# Meeting a Basic Helix and a Strand Edge: A Nanobody Case Study

A protein surface that mixes positive charge with small greasy patches sets a binder two tasks at once. The charges call for acidic or hydrogen-bonding partners, while the patches between them reward close, water-excluding contact. Here the surface belongs to a bacterial nucleotidyltransferase domain-containing protein, and the binder is a nanobody (VHH) of 120 residues. The structures and binding effects described below come from computation; none was measured in a laboratory.

Target sequence: MESENKNLLKLKELVTGFLKDEKVTILVFGSRARKENLPFSDVDIGIMPHNGFSDIKLALLREKIEDSSIPYKVDIVNLAEVSQGFRKEVLKDAVIWKD

Starting nanobody: QVQLQESGGGSVQAGGSLRLSCVASGSISSLLMVDWYRQAPGKQRELVAGILNIGITYYGDFVKGRFTISRDNAKNTVYLQMDSLKPEDTAVYYCAASSADPADGDKDYWGHGTQVTVSS

In silico complex, binder last:
Amino acid sequence: MESENKNLLKLKELVTGFLKDEKVTILVFGSRARKENLPFSDVDIGIMPHNGFSDIKLALLREKIEDSSIPYKVDIVNLAEVSQGFRKEVLKDAVIWKD
Amino acid sequence: QVQLQESGGGSVQAGGSLRLSCVASGSISSLLMVDWYRQAPGKQRELVAGILNIGITYYGDFVKGRFTISRDNAKNTVYLQMDSLKPEDTAVYYCAASSADPADGDKDYWGHGTQVTVSS
């Protein structure tokens, strides 16, 4: 339990730090946002870019997470590039990490 | 049920500006999000910009700070201010929305589209 909370905080700090100079909103969605997750469940992260967002920057973030000690599978999506329907579903229950 | 009507399209020289308007038949505050999409001939439709009912905005990567989305709840309208226009911005621009009210179901609403033509 302590290590689970520490790992999620570590992930949040890694993602928000990596994106600190980007004009984006960072969201968590899916089962973790609804507090319906199992301890080992994936973490779903959404990025809402306020001024565009490079696919290269997104790939570098994924690589940084993969090289870290974070024990979750982390799915990261650019919410400006998904379907309108998917964006709608994400936003029903999303939790904001960075605004 | 929501109906969307775009206006403000037209022809402009490169470097010019246009403001598109999307008027909704219901209150725009009841819409979860309102988006602008565009589609040029032979290209896939792509997101230009969007705005959430809570005020968060987002933009496609190609915009690069040239466009600004905003809303005016009193006029029930979402605007797309387009500055520094390029010939590559030539397309039909569509307004689209999703309802925040679960009673409306999961329907997406689309406007008819407005033509933007940018000449060199």
């Amino acid at each position: 339990m302590e290590s689970e909370n520490k790992n999620l905080l570590k992930l949040k700090e890694l993602v928000t730090g990596f994106l600190k100079d980007e004009k984006v909103t960072i969201l968590v969605f899916g089962s973790r946002a609804r507090k319906e997750n199992l301890p080992f469940s994936d973490v779903d992260i959404g990025i809402m870019p306020h001024n565009g967002f490079s696919d290269i920057k997104l790939a570098l973030l994924r690589e940084k997470i993969e090289d870290s000690s974070i024990p979750y599978k982390v799915d990261i999506v650019n919410l400006a590039e998904v379907s309108q329907g998917f964006r709608k579903e994400v936003l029903k229950d999303a939790v904001i990490w960075k605004d | 049920q929501v109906q969307l009507q775009e206006s403000g399209g037209g022809s402009v020289q490169a470097g010019g500006s246009l403001r598109l308007s999307c008027v909704a038949s219901g209150s725009i505050s009841s819409l979860l999000m309102v988006d602008w999409y565009r589609q040029a001939p032979g290209k896939q439709r792509e997101l230009v910009a969007g705005i959430l009912n809570i005020g968060i905005t987002y933009y496609g990567d190609f915009v690069k700070g040239r466009f600004t989305i905003s809303r005016d709840n009193a006029k029930n309208t979402v605007y797309l201010q387009m500055d520094s226009l390029k010939p590559e911005d030539t397309a039909v621009y569509y307004c689209a929305a999703s309802s925040a009210d679960p009673a409306d179901g999961d329907k997406d609403y689309w406007g008819h589209g407005t033509q933007v033509t940018v000449s060199s």

Residues are numbered sequentially along each chain as shown, not by an antibody scheme. The target's site has two halves. One is a helix carrying A80, Q84, G85, R87, K88, L91 and K92, rich in positive charge but with greasy A80 and L91 in reach. The other is a strand end, M48 and P49, running into the loop from H50 to S54.

In the starting model, the nanobody's CDR1 and CDR3 lie over the helix. D35 forms a salt bridge with target R87, D106 pairs with K88 and K92, and S98 hydrogen-bonds to Q84. CDR2 covers the strand and loop, with Y58 against M48, P49 and R87, and Y59 pairing backbone to backbone with P49. Each variant below changes one or two binder residues of the reference, which is the best design so far.

## 1. L52H

L52 is in CDR2, where its greasy side chain rests against target M48 and L91. The mutation L52H puts a histidine there. The variant is disfavored by the calculation, and the reference stays as it is. The model gives no reliable placement for H52. A plausible reason is polarity: histidine is a poorer match than leucine for two greasy neighbors.

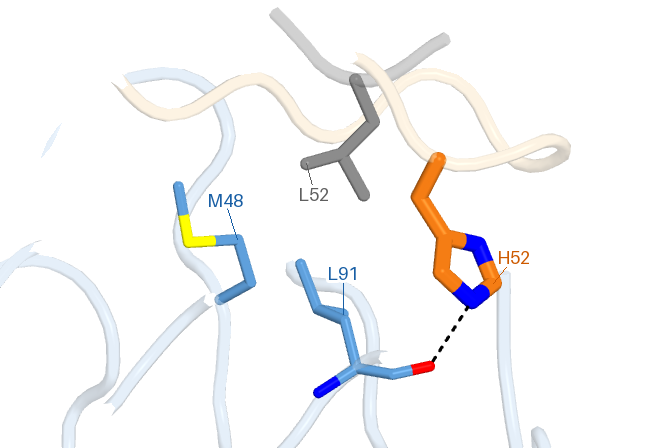
L52H in close-up, with the old side chain in gray, the new one in orange and target residues M48 and L91 in blue. Here and below, any dashes link polar atoms that lie close in one sampled model; some don't hold up in repeat predictions, and the text doesn't count them.

## 2. A97T

A97 sits in CDR3, its small side chain only just in contact with target Q84. A97T introduces a larger, more polar residue. Computed binding goes down, and A97 is retained. T97 cannot be placed with confidence, so any explanation is tentative, but the added bulk may be hard to fit where alanine only grazes the helix.

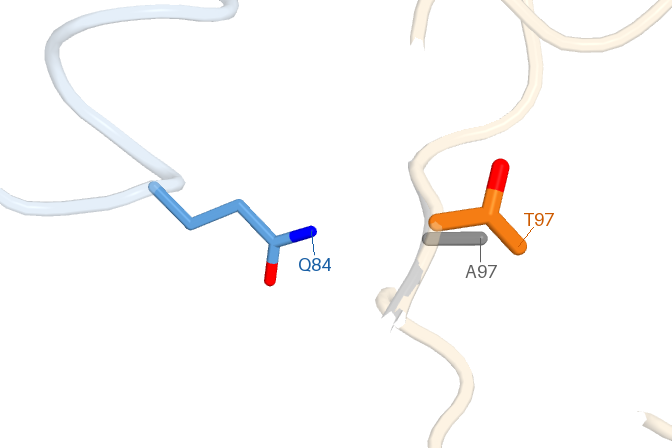
The A97T mutation beside target residue Q84.

## 3. S98I

S98, also in CDR3, hydrogen-bonds to target Q84 and lies against K88. S98I swaps this small polar residue for a larger, greasy one. The variant is predicted to strengthen binding by a large margin, so I98 is carried forward into the reference.

I98 gives up the hydrogen bond but makes close contact with both Q84 and K88. Elsewhere, D35 gains a hydrogen bond to Q84 and nestles against it, and D61 now touches F53. Some contacts disappear: Y37's hydrogen bond to R87, L52's contact with M48 and I56's with T25. The likely gain is greasy surface buried against the carbon-rich parts of the Q84 and K88 side chains.

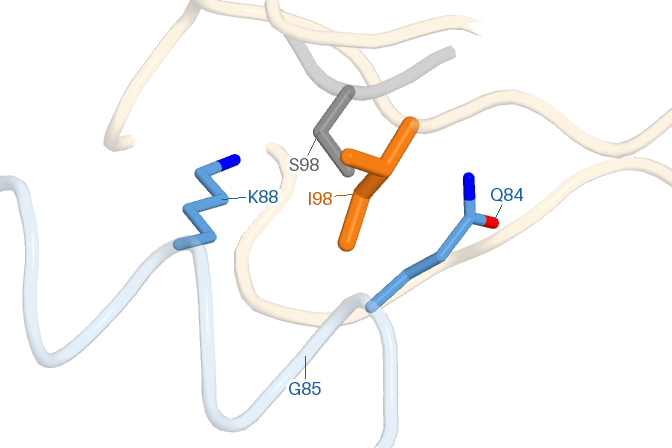
The S98I mutation with target residues Q84, G85 and K88.

## 4. Y58H

In the new reference, Y58 of CDR2 touches target M48, P49, A80 and R87, and also hydrogen-bonds to R87. Y58H replaces the tyrosine with a smaller ring. This is expected to reduce affinity greatly, and Y58 stays. The model does not settle on a position for H58. Histidine's smaller size probably leaves it less able to span the strand and the helix together.

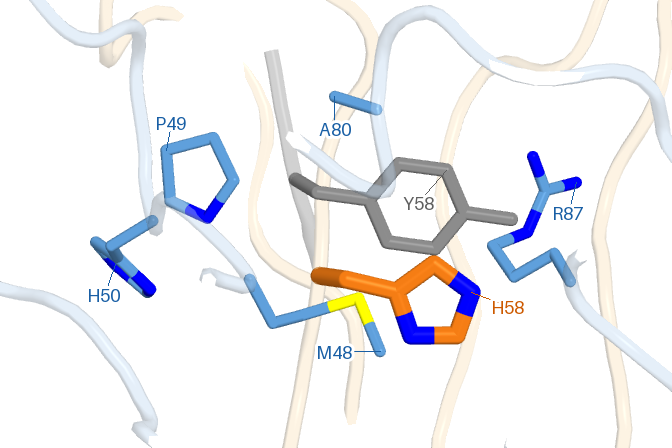
The Y58H mutation with target residues M48, P49, H50, A80 and R87.

## 5. L32F/A96H

Two mutations come together here. L32 in CDR1 lies against target K88, and A96 in CDR3 makes a hydrogen bond to Q84 through its backbone. L32F adds an aromatic ring, and A96H adds a much larger side chain. The pair is strongly disfavored by the calculation, leaving the reference unchanged. Neither new residue has a dependable modelled position. The bulk of H96 could disturb the backbone contact with Q84, but the two effects cannot be separated.

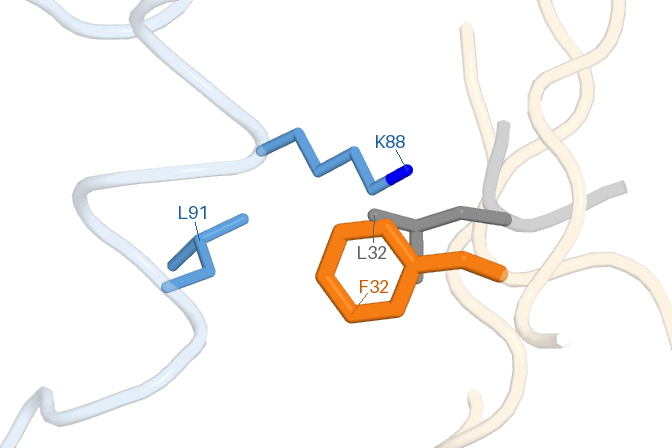
The L32F mutation with target residues K88 and L91.

## 6. D35Y/D104N

D35 in CDR1 forms a salt bridge with target R87 and both touches and hydrogen-bonds to Q84. D104 in CDR3 has only slight contact with K88. D35Y and D104N each remove a negative charge. Computed binding goes down sharply, and both aspartates remain. Neither replacement is placed reliably. Losing the acid opposite R87 is a likely contributor, though D104N may share in the loss.

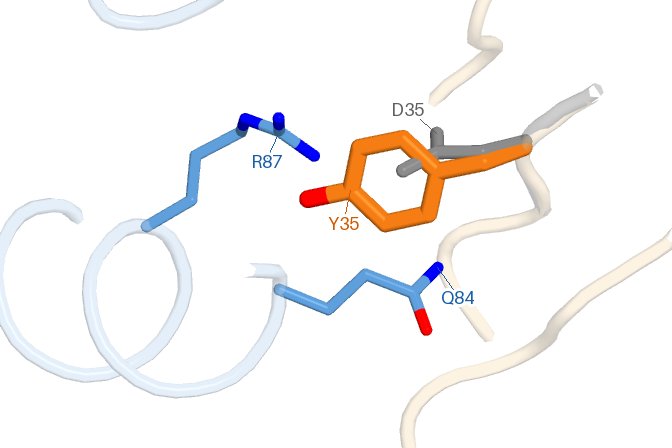
The D35Y mutation laid onto the earlier design's pose, with target residues Q84 and R87.

## 7. T57L/A100D

T57 in CDR2 hydrogen-bonds to target H50 through its backbone, while A100 in CDR3 sits at the margin of contact with K88. T57L brings in a greasier side chain, and A100D a negative charge. The calculation sees practically no difference, so neither mutation is adopted. L57 keeps the backbone hydrogen bond, and D100 is no closer to K88 than alanine was. With the contacts preserved, a flat result is unsurprising, although opposing small effects could also cancel.

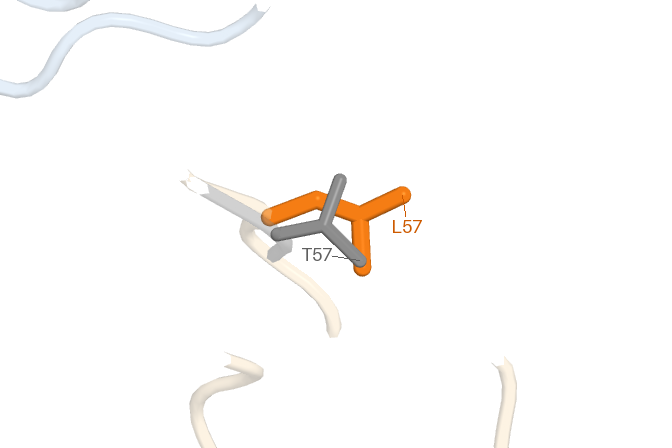
The T57L mutation, with no target residue close enough to be drawn.

## 8. D35K/I98T

This variant changes two residues that meet the helix: D35, bound to target R87 and Q84, and I98, which lies against Q84 and K88. D35K reverses a charge, and I98T substitutes a smaller, more polar side chain. The combination is predicted to weaken binding severely, and the reference keeps D35 and I98. Neither new side chain has a trustworthy position. A lysine facing R87 would set like charges against each other, which may explain part of the loss, but I98T is not tested separately.

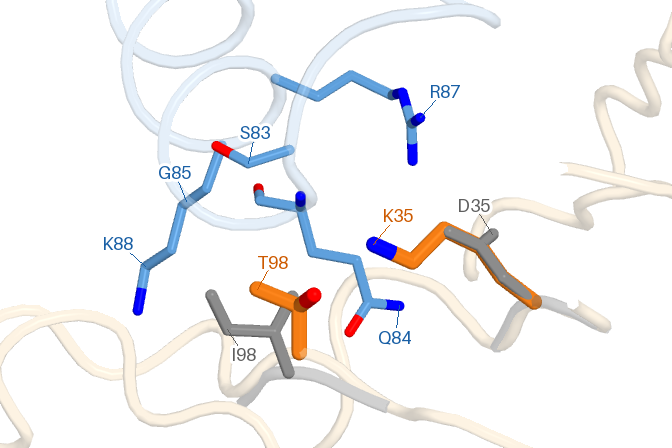
The D35K and I98T mutations laid onto the earlier design's pose, with target residues S83, Q84, G85, R87 and K88.

## 9. I98L

I98 is now changed alone, from its place against target Q84 and K88. I98L keeps the size and greasiness of the side chain and alters only where it branches. Even so, the variant is heavily disfavored by the calculation, and I98 remains. L98 is not modelled with any certainty. Since size and polarity are matched, the shape of the side chain may matter here, but the contacts do not show how.

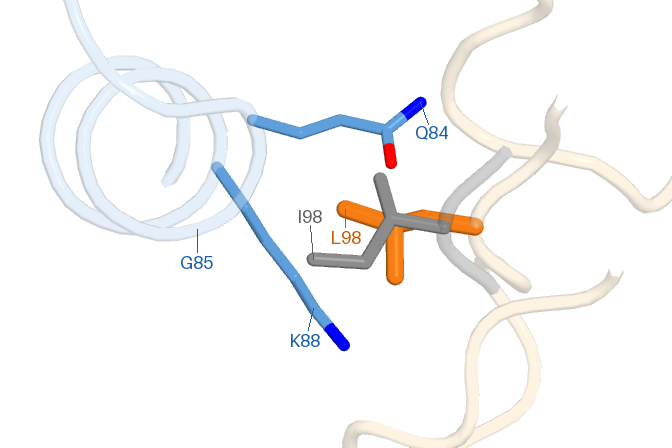
The I98L mutation with target residues Q84, G85 and K88.

## 10. D35E/D104N

D35 again starts from its salt bridge with target R87 and its contacts with Q84, and D104 from its slight contact with K88. D35E keeps the negative charge on a longer side chain, while D104N removes one. The pair is expected to reduce affinity by a wide margin, and the reference does not change.

E35 retains the salt bridge and the hydrogen bond to Q84 but no longer nestles against Q84. N104 has no lasting contact. Around them, L32 leaves K88, M33 leaves R87, and T57 loses its hydrogen bond to H50; Y37, I56 and G65 gain contacts with R87, T25 and N51. The extra length of glutamate may shift the fit, though D104N cannot be excluded as a cause.

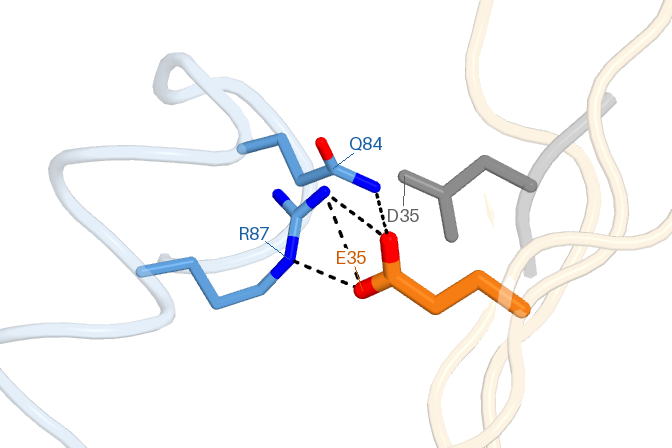
The D35E mutation with target residues Q84 and R87.

## 11. D108H

D108 lies near the end of CDR3, only lightly in contact with target Q84. D108H exchanges its acid for a larger aromatic ring. Computed binding is essentially level with the reference, which keeps D108. H108 does settle more closely against Q84, but D106 loses its contact with G85. One small gain and one small loss may roughly offset each other.

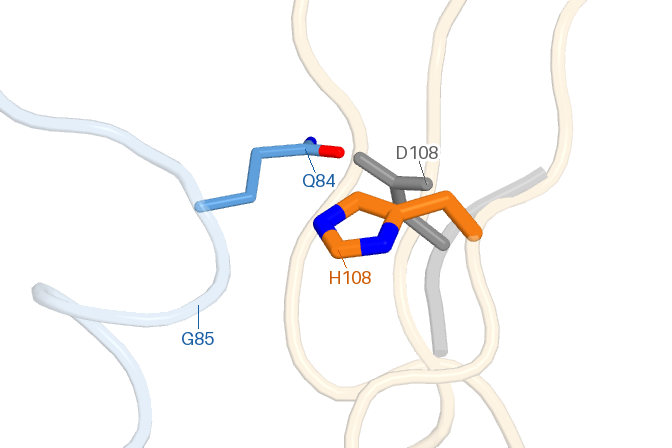
The D108H mutation with target residues Q84 and G85.

## 12. L32Y/A97G

L32 touches target K88, and A97 has its faint contact with Q84. L32Y installs a large aromatic residue in CDR1, and A97G strips CDR3 of a small side chain. Together they are favored by the calculation, a plain gain, and both Y32 and G97 are carried forward.

Y32 reaches L91 as well as K88, while G97 remains only near Q84. D106 gains a salt bridge with K88, as D101 loses a backbone hydrogen bond to K88 and D106 its contact with G85. The larger ring's added contact with L91 is a reasonable source of the gain, but the share owed to A97G is unknown.

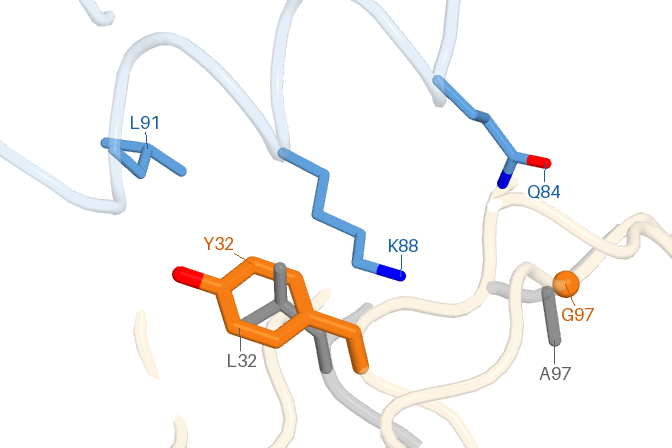
The L32Y and A97G mutations with target residues Q84, K88 and L91.

## 13. Y32V/A96Q

Y32 now spans target K88 and L91, and A96 still hydrogen-bonds to Q84 through its backbone. Y32V trades the large ring for a small side chain, and A96Q lengthens the residue in CDR3. The variant is predicted to weaken binding markedly, so Y32 and A96 stay. Both replacements lack a clear modelled position. Valine is probably too small to cover what tyrosine covers, yet A96Q may be just as much to blame.

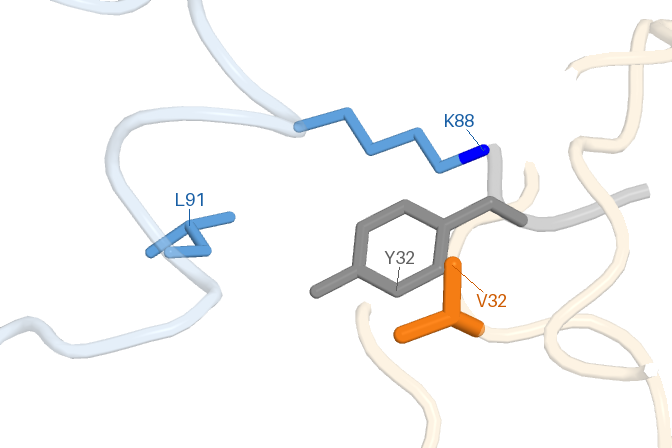
The Y32V mutation with target residues K88 and L91.

## 14. Y58R/D106E

Y58 touches target M48, P49, A80 and R87 and hydrogen-bonds to R87; D106 in CDR3 holds its salt bridge with K88. Y58R introduces a positive charge, and D106E lengthens an acid without changing its charge. Computed binding falls steeply, and the reference is kept. The model cannot locate either new side chain with assurance. An arginine near R87 would face like charge, a probable penalty, though the part played by D106E stays open.

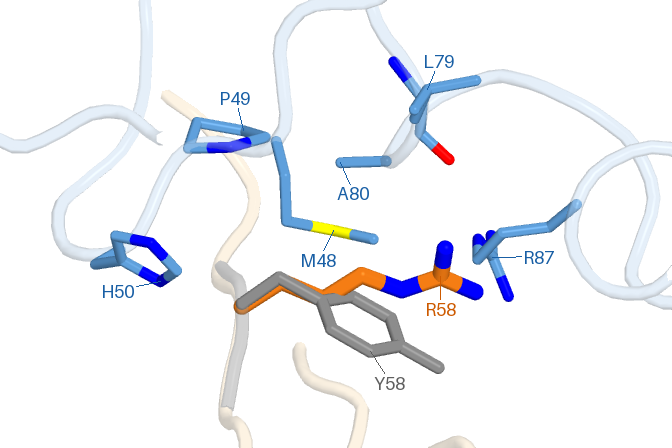
The Y58R mutation laid onto the earlier design's pose, with target residues M48, P49, H50, L79, A80 and R87.

## 15. V34N/Y59N

V34 in CDR1 has marginal contact with target Q84. Y59 in CDR2 pairs with P49 backbone to backbone, and its bulk rests on H50. Both become asparagine. The double change is strongly disfavored by the calculation, and V34 and Y59 remain. Neither asparagine is placed convincingly. At position 59 the smaller, non-aromatic side chain would likely cover H50 less well, but V34N could also contribute.

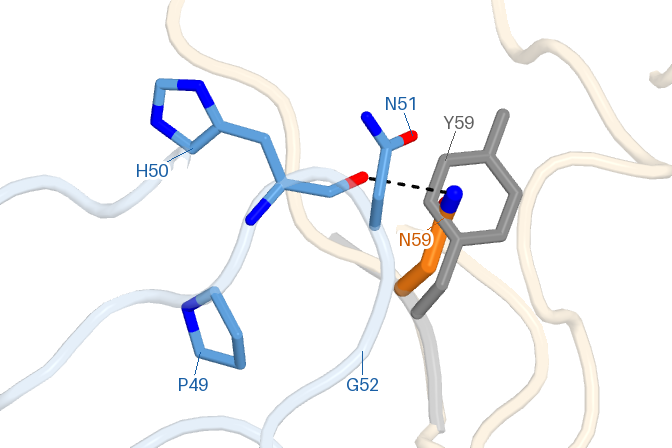
The Y59N mutation with target residues P49, H50, N51 and G52.

## 16. T57P

T57 returns, with its backbone hydrogen bond to target H50. T57P, made alone, puts in a residue whose ring closes back onto the backbone. The variant is expected to reduce affinity greatly, and T57 is retained. P57 stays loosely near P49 and H50, without the hydrogen bond. Because proline restricts the backbone and its hydrogen bonding, the loss of that bond is a likely reason.

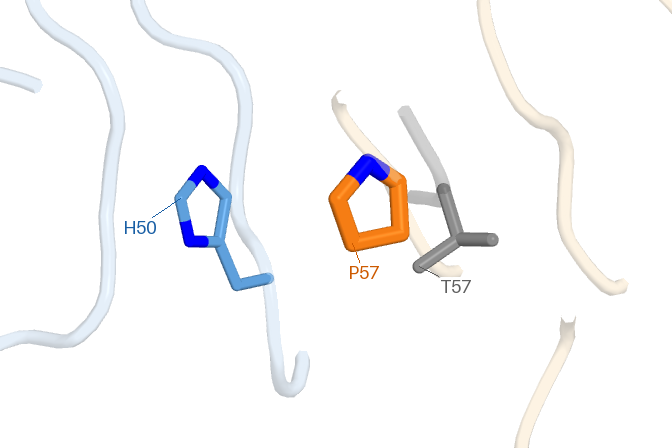
The T57P mutation with target residue H50.

## 17. I54T/D108H

I54 in CDR2 has no lasting contact with the target, and D108 has its light one with Q84. I54T makes the first residue more polar, and D108H brings histidine to the second. Computed binding goes up, clearly though not dramatically, and T54 and H108 both join the reference.

T54 still makes no lasting contact, while H108 lies lightly near Q84 and G85. These contacts do not account for the gain. D108H alone made little difference in an earlier reference, so I54T, the changed surroundings or the combination may matter.

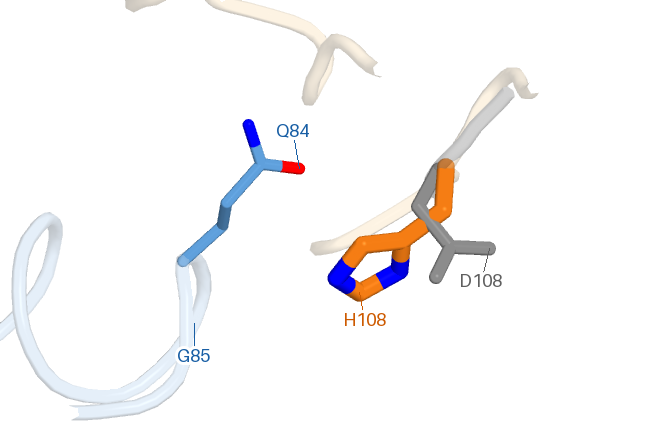
The D108H mutation with target residues Q84 and G85.

## 18. D35G/Y59W

D35 holds target R87 and Q84; Y59 pairs with P49 and covers H50. D35G removes a side chain altogether, and Y59W enlarges an aromatic one. The pair is predicted to weaken binding severely, leaving D35 and Y59 in place. Neither residue's new position is dependable. Glycine has no side chain with which to form the salt bridge to R87, a likely part of the loss; the effect of tryptophan is not isolated.

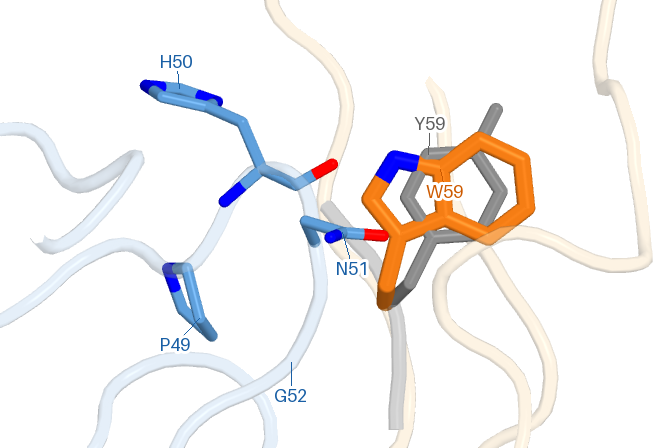
The Y59W mutation laid onto the earlier design's pose, with target residues P49, H50, N51 and G52.

## 19. Y32F/Y58H

Y32 covers target K88 and L91, and Y58 bridges M48, P49, A80 and R87. Y32F removes only a hydroxyl group, while Y58H brings the smaller histidine ring. The variant is strongly disfavored by the calculation, so both tyrosines stay.

F32 keeps its contacts with K88 and L91, and H108 moves closer against Q84. H58 still touches M48 and R87 but loses P49, A80 and the hydrogen bond to R87. Since Y58H alone was also heavily penalized, the smaller ring at 58 is the likelier source, though Y32F is not cleared.

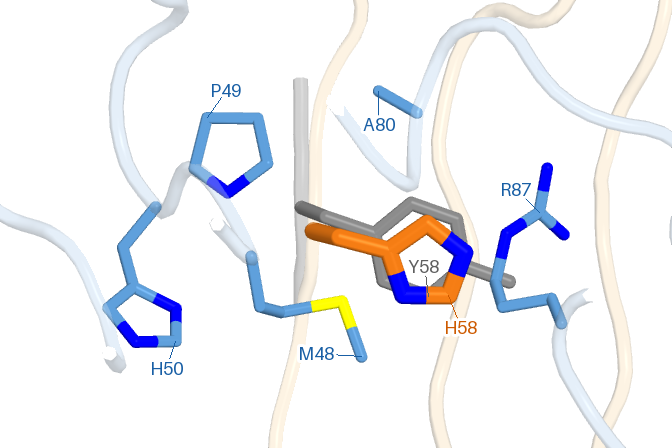
The Y58H mutation with target residues M48, P49, H50, A80 and R87.

## The best design

The best design overall is the reference reached with I54T/D108H. It carries S98I, L32Y, A97G, I54T and D108H, and its computed binding is far better than that of the starting nanobody.

Final nanobody: QVQLQESGGGSVQAGGSLRLSCVASGSISSLYMVDWYRQAPGKQRELVAGILNTGITYYGDFVKGRFTISRDNAKNTVYLQMDSLKPEDTAVYYCAGISADPADGDKHYWGHGTQVTVSS

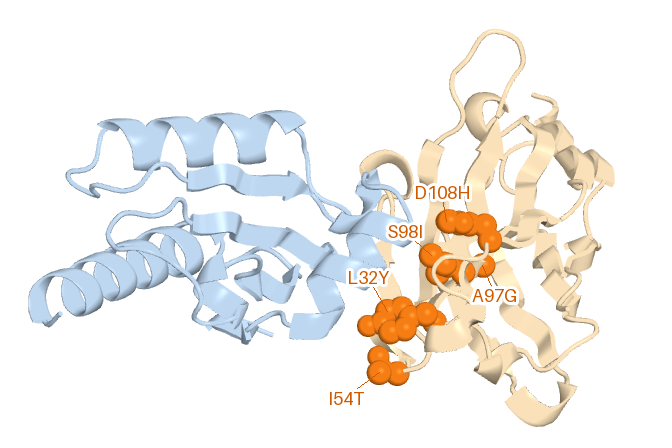
The whole final complex, with the target in pale blue, the nanobody in pale orange and the side chains that differ from the start as orange spheres.

## What this target wants from a binder

Against the helix, the predictions favor an acid of aspartate's length at position 35, facing R87 and Q84. Tyrosine, lysine, glutamate and glycine all accompany large losses there, though always alongside a second mutation. D106 offers K88 a matching charge; lengthening it was tried only together with Y58R, so its own tolerance is unknown.

Position 98 wants a greasy side chain of particular shape. Isoleucine is far better than serine, and leucine, tested alone, is far worse than isoleucine. At position 32, a large aromatic residue that reaches both K88 and L91 looks best, with tyrosine the favored example, although it arrived with A97G. Position 97 should stay small, since threonine alone does harm. A96 is best left alone: both larger replacements accompany heavy losses, but each came with a change at 32.

Against the strand and loop, Y58 is the clearest requirement. It needs a ring large enough to touch M48, P49, A80 and R87, and histidine fails to replace it even when changed alone. Y59 is better kept, with the caution that both of its replacements were paired. Position 57 needs a free backbone to meet H50: leucine is tolerated in a paired change, but proline is not. Position 52 should remain greasy beside M48 and L91.

Overall, the predictions favor negative charge opposite R87 and K88, snug greasy or aromatic contact between those charges, and an undisturbed backbone along P49 and H50. They advise against positive charge near R87, added bulk where CDR3 runs close to Q84, and the assumption that a chemically similar residue will fit equally well. The gain that came with I54T and D108H is a reminder that the contacts do not explain everything.